The starting design was a 64-residue minibinder whose three helices lay against a mostly helical face of its target, a VRR-NUC domain-containing protein from Anaerotruncus. All structures and binding verdicts here were predicted from a modeled interface, and none was measured.

Target sequence: MPIPTESEEQQQLFLWAQWMEGQHPELALLHHIPNEGKRSKATGGRLVAEGLRKGVPDICLPVPNAIYHGLYIELKRINGRASEDQKRWISALNNQGYRAAICFGWDEAAKVIMSYLNIKGGPHHVEE

Starting design: MLSPEEYAQKMNDAYAAKASQGKGKEASLAAANVIKDLPGEIIDEIMLLYLDLTNEWHLREAAQ

Structure prediction before any mutation:
């Protein structure tokens, strides 16, 4: 069985998140940060001038909990590895009071998201 | 009525049956259908147990 690509893992994660919005409406804010675009020297130069930063985590949930200001995830395939730039970003974000993690596979990422949403201890939904 | 552990195992079985065929999106949907009609109050517990099982399954598959 072929190991899923990063893109396949990310698609699985967002399918899961869309389904779980019924339980956790704040998952509507989970989004992809496209900081690894198609390579074109002209496009790459323009994006850098516009503030694109190498190594920014691919996924953000901008929902604070009792401990952290928000959640960032660098999603990798099972046999993948984070770059040094990605590791530096993860560390810097954690130092600033965000939860930031490198996850291998969509299901590990989903577990991190669920754990993050549970830190508030009480109701995780804005209603009741 | 099944226990949360039994629901999670049923979800993982449905997931693995499709995922072993390379049908990852169908696998996730099949697992979700197992608990689609359950009260929301118990879904989070079941989901966390299920995600542990799928993670273990993926790690075993990758090691082969």
């Amino acid at each position: 069985m072929p190991i899923p690509t990063e893109s396949e893992e990310q698609q699985q994660l967002f399918l899961w998140a869309q389904w779980m919005e019924g339980q956790h409406p704040e998952l509507a804010l989970l989004h992809h940060i496209p900081n690894e675009g198609k390579r074109s020297k002209a496009t790459g130069g323009r994006l850098v001038a516009e503030g694109l930063r190498k190594g920014v985590p691919d996924i953000c949930l901008p929902v604070p909990n009792a401990i952290y200001h928000g959640l960032y995830i660098e999603l990798k395939r099972i046999n993948g590895r984070a770059s040094e730039d990605q590791k530096r970003w993860i560390s810097a974000l954690n130092n600033q009071g965000y939860r930031a993690a490198i996850c291998f596979g969509w299901d590990e990422a989903a577990k991190v998201i669920m754990s993050y949403l549970n830190i508030k201890g009480g109701p995780h939904h804005v209603e009741e | 009525m099944l226990s949360p552990e039994e629901y999670a195992q049923k979800m993982n079985d449905a997931y693995a049956a499709k995922a072993s065929q390379g049908k990852g999106k169908e696998a996730s949907l099949a697992a979700a259908n197992v608990i689609k009609d359950l009260p929301g109050e118990i879904i989070d517990e079941i989901m966390l147990l299920y995600l542990d099982l799928t993670n273990e399954w993926h790690l075993r598959e990758a090691a082969q």

From the binder's first helix, Y15 hydrogen-bonded to target W106. The second helix ran past target Q12, L15 and W19. The third set M47 against target W19, M20 and M114, nestled L51 beside target A110, and paired D52 with target K111 in a salt bridge. Each trial altered the working design, meaning the best binder found up to that point.

Trial 1 swapped L to F at position 51, and the model judged the variant far less likely to bind. The third-helix leucine had fitted among target W106, D107, A110 and K111. With phenylalanine, the binder could not be placed reliably, suggesting that this pocket had no room for a rigid ring.

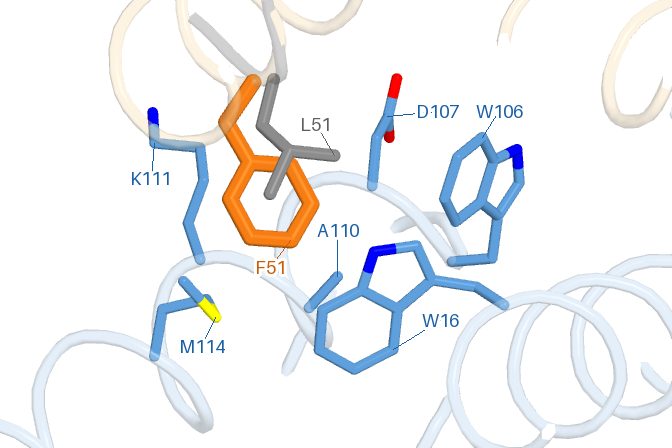
L to F at position 51, laid onto the earlier pose near target W106, D107, A110 and K111, with the old side chain gray, the new one orange and target residues blue. These views use one predicted model apiece and draw its polar contacts as dashes; only those that persist from model to model count as bonds in the text.

Trial 2 combined K to V at position 25 with G to P at position 40, making binding more likely by the model. In the second helix, valine kept the lysine's contact with target L15 but lost its backbone hydrogen bond to target Q12. Proline preserved the backbone bond to target Q23 and may have stiffened the start of the third helix. Binder S28 also gained contact with target L15, and binder D44 with target Q23. Neither swap could be credited alone, and both entered the working design.

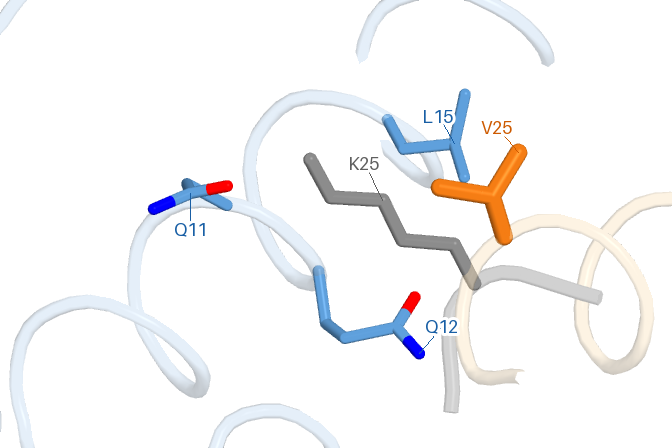
K to V at position 25, beside target Q11, Q12 and L15.

In trial 3, M to F at position 47 and N to K at position 55 left the binder much less likely to bind in the prediction. The methionine had lain among target W16, W19, M20 and M114, while the asparagine had hydrogen-bonded to target D107. No dependable arrangement emerged for the variant. A flexible chain may suit that hydrophobic patch better than a ring, but either swap could have been responsible.

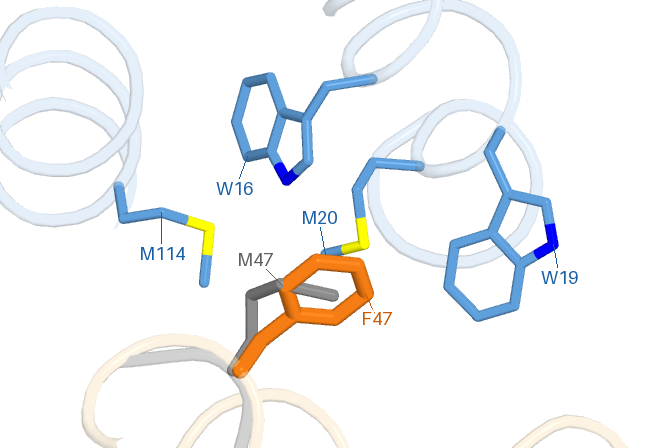
M to F at position 47, laid onto the earlier pose among target W16, W19, M20 and M114.

Trial 4 made two third-helix swaps, N to M at position 55 and L to V at position 59, and the modeled likelihood of binding was essentially unchanged. Methionine gave up the side-chain hydrogen bond to target D107 but kept the backbone one and rested against target D107 and E108, perhaps in compensation. Valine lost the leucine's glancing contact with target I78, and binder H58 came away from target W106. Neither swap was kept.

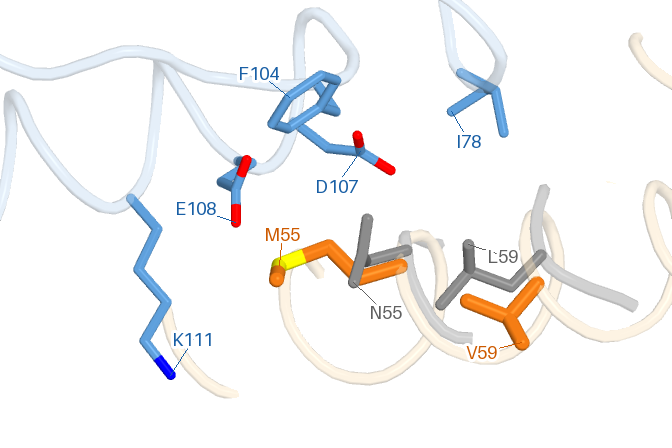
N to M at position 55 and L to V at position 59, with target I78, D107 and E108.

Trial 5 changed Y to F at position 15, which the model found less likely to bind. The ring still lay against target W106, but the hydrogen bond to it disappeared with the hydroxyl. That bond was probably useful, and a new contact between binder H58 and target I78 did not offset the change.

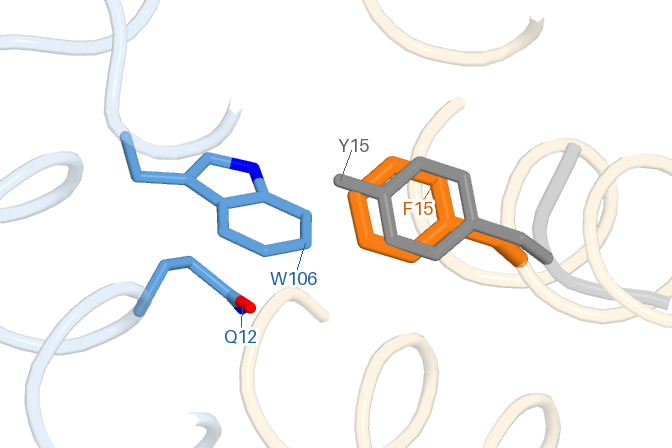
Y to F at position 15, near target Q12 and W106.

With K to R at position 36, trial 6 gave a design predicted to be less likely to bind. The second-helix lysine had only grazed target W19, and arginine made no lasting contact. The charge was preserved, and so small a difference in contacts did not explain the result.

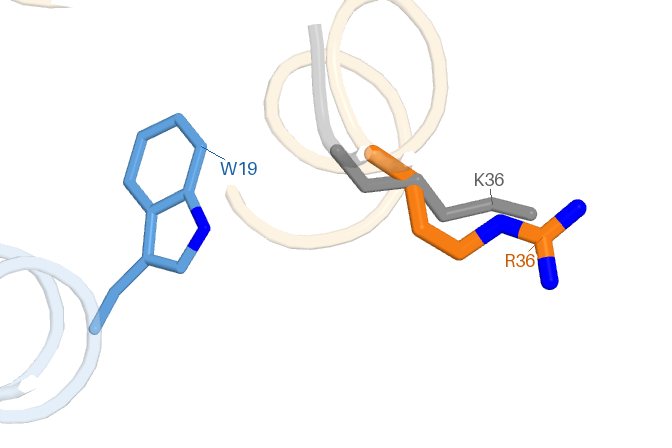
K to R at position 36, beside target W19.

Trial 7 introduced H to R at position 58, and binding became more likely by the model. The third-helix histidine had touched target W106 and hydrogen-bonded to target D107. Arginine formed salt bridges with target E9 and D107 and lay against target I78, its long, positive side chain apparently suited to spanning the two acids. Binder A62 also reached target I78, while binder T54 lost its hydrogen bond to target D107. The swap joined the working design.

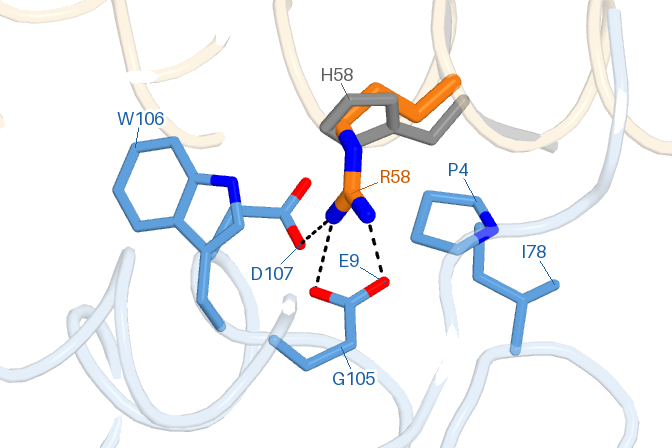
H to R at position 58, among target E9, I78, W106 and D107.

Trial 8 paired D to F at position 44 with N to K at position 55, a combination modeled as far less likely to bind. The aspartate had hydrogen-bonded to target Q23 and H24, and the asparagine to target D107. The variant had no trustworthy placement. Phenylalanine's side chain cannot make such bonds, but the lysine, also present in trial 3, could have contributed too.

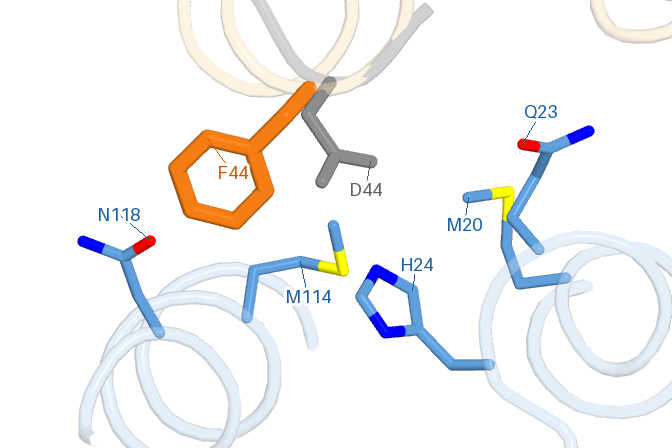
D to F at position 44, near target Q23, H24 and M114.

After I to V at position 43 in trial 9, the binder was about as likely to bind as before, by the model. Both side chains leaned on target Q23 from the third helix, so the extra carbon of isoleucine seemed to matter little. The working design retained isoleucine.

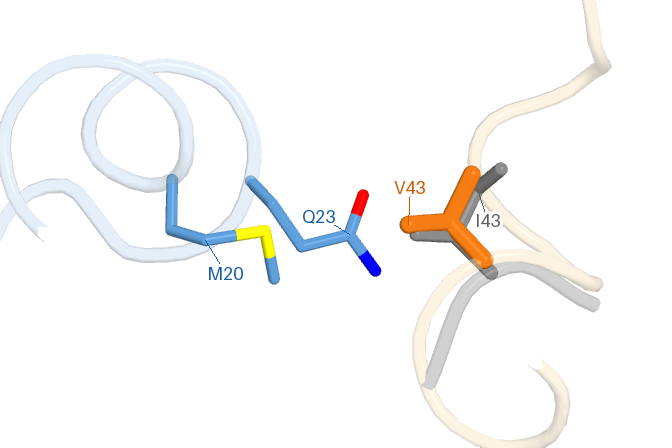
I to V at position 43, beside target M20 and Q23.

Trial 10 swapped I to H at position 43 and T to R at position 54, and predicted binding became much less likely. Histidine contacted target W19 in place of Q23, and arginine pressed against target D107, which threonine had only brushed. Binder D44 lost its hold on target Q23 while settling against target H24, and binder N55 lost its side-chain bond to target D107. The larger residues may have disturbed their neighbors, though their effects could not be separated.

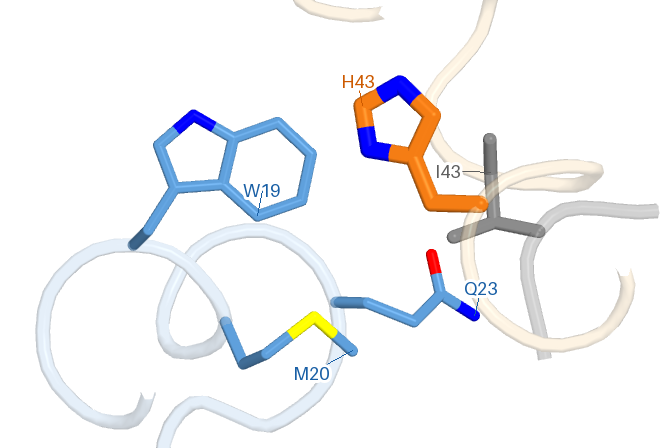
I to H at position 43, with target W19, M20 and Q23.

In trial 11, the model rated Y to I at position 15 together with V to Q at position 25 as far less likely to bind. The tyrosine had engaged target W106 and the valine target L15, whereas the variant's position on the target was uncertain. Losing the tyrosine plausibly hurt, as in trial 5, but a polar glutamine beside the target's leucine may also have played a part.

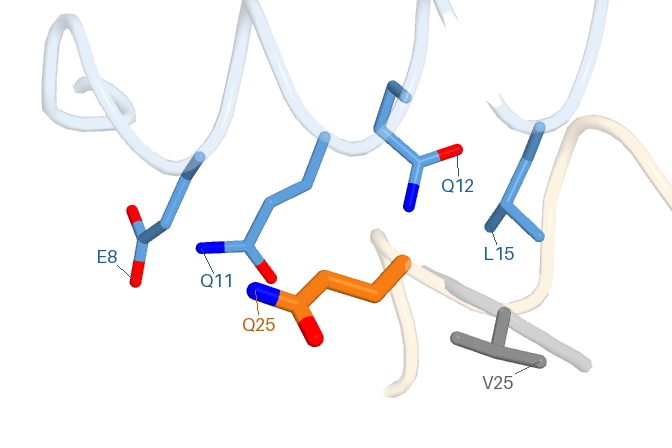
V to Q at position 25, near target E8, Q11, Q12 and L15.

Trial 12 tested D to K at position 44, which made binding far less likely in the model. The aspartate had bonded to target Q23 and H24 and touched target M114, and with lysine no convincing complex formed. Consistent with trial 8, this third-helix site appeared to favor a short hydrogen-bond acceptor.

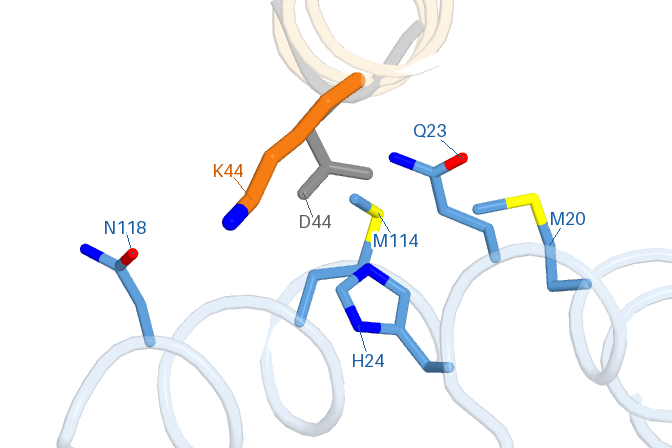
D to K at position 44, laid onto the earlier pose near target Q23, H24 and M114.

Trial 13 repeated K to R at position 36, now with binder R58 present, and the predicted chance of binding stayed about level. Neither side chain held a stable contact with the target. The contacts offered no clear reason for the difference from trial 6, and lysine remained.

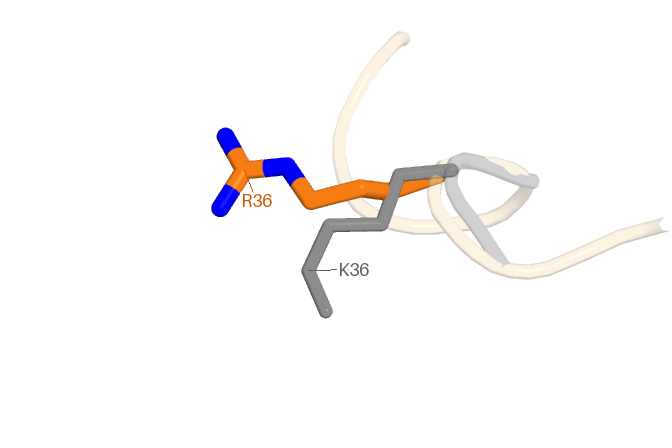
K to R at position 36, with no target residue close enough to draw.

Trial 14 changed R to G at position 58, leaving a design much less likely to bind by the model. The salt bridges to target E9 and D107 vanished, along with the contact to target I78. Binder Y15 and Y50 also lost contact with target W106. Glycine may have both removed an anchor and loosened the helix.

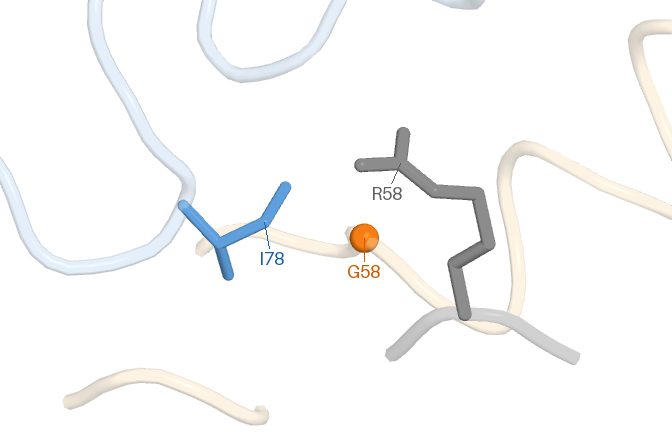
R to G at position 58 near target I78, with the old binder laid onto the new pose.

For trial 15, V to E at position 34 produced a binder that the model considered more likely to bind. Neither residue steadily touched the target from this second-helix site, so the effect was presumably indirect. Hydrogen bonds to target Q12 shifted from binder G24 and S28 to the backbones of binder G22 and V25, and binder D44 lost its bond to target Q23. These shifts did not clearly explain the gain. The swap was carried forward.

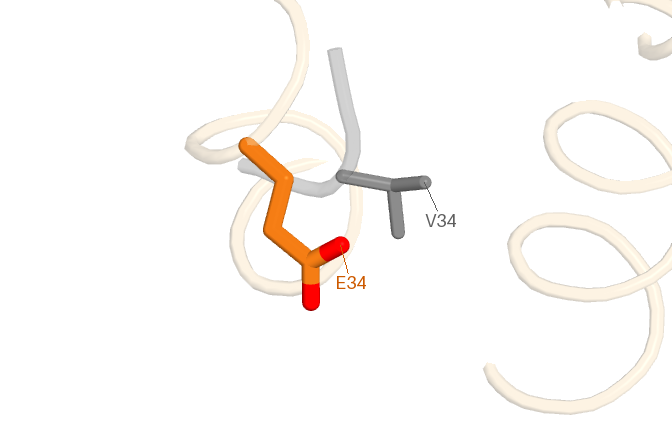
V to E at position 34, with the old binder laid onto the new pose and no target residue close enough to draw.

Trial 16 combined G to D at position 22 with L to I at position 59, and by the model the result was far less likely to bind. The loop glycine's backbone bond to target Q12 was lost, and the aspartate sat near target E8, where like charges could repel. Isoleucine dropped a faint contact with target I78, and binder R58 no longer lay snugly against target D107. Repulsion was a plausible cause, but neither swap was tested alone.

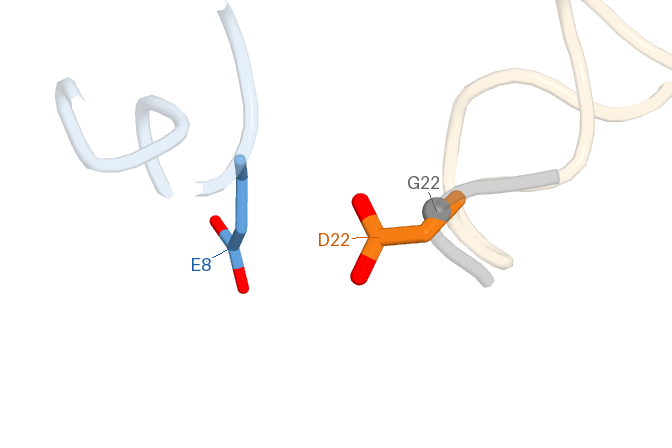
G to D at position 22, beside target E8.

The best design overall came from trial 15 and carried K to V at position 25, V to E at position 34, G to P at position 40 and H to R at position 58. By the model, it was far more likely to bind than the starting design, and its interface was predicted with confidence.

Final design: MLSPEEYAQKMNDAYAAKASQGKGVEASLAAANEIKDLPPEIIDEIMLLYLDLTNEWRLREAAQ

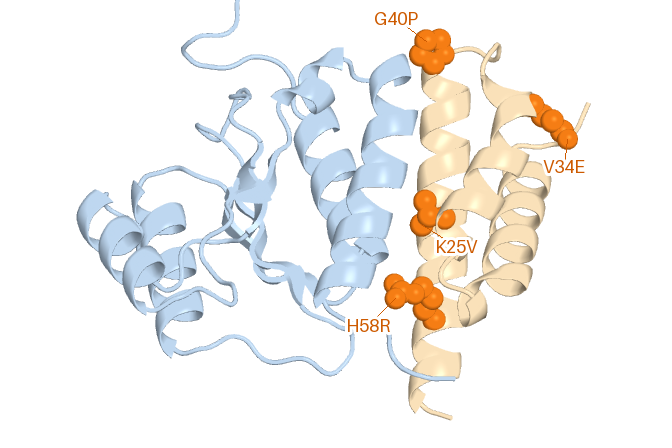
The whole final complex, with the target pale blue, the binder pale orange and the side chains that differ from the start as orange spheres.

The predictions favored a binder that covered the target's hydrophobic face with well-fitted nonpolar side chains. Binder V25, L29, A32, I35 and M47 spread over target L15, W16, W19 and M20, binder L51 filled the pocket beside target W106, and position 43 accepted isoleucine or valine. Around this core, they favored specific polar partners: tyrosine at position 15 for target W106, aspartate at 44 for target H24, and arginine at 58 for target E9 and D107. Binder D52 kept its salt bridge to target K111 but was never varied. Glutamate at 34 helped without steady contact, while valine at 25 and proline at 40 were supported only as a pair.

The clearest things to avoid were phenylalanine at position 51, lysine at 44, and removal of the hydroxyl at 15 or the side chain at 58. Paired swaps argued more tentatively against an acid at position 22 near target E8, glutamine at 25, rings at 43, 44 or 47, and long basic side chains at 54 or 55.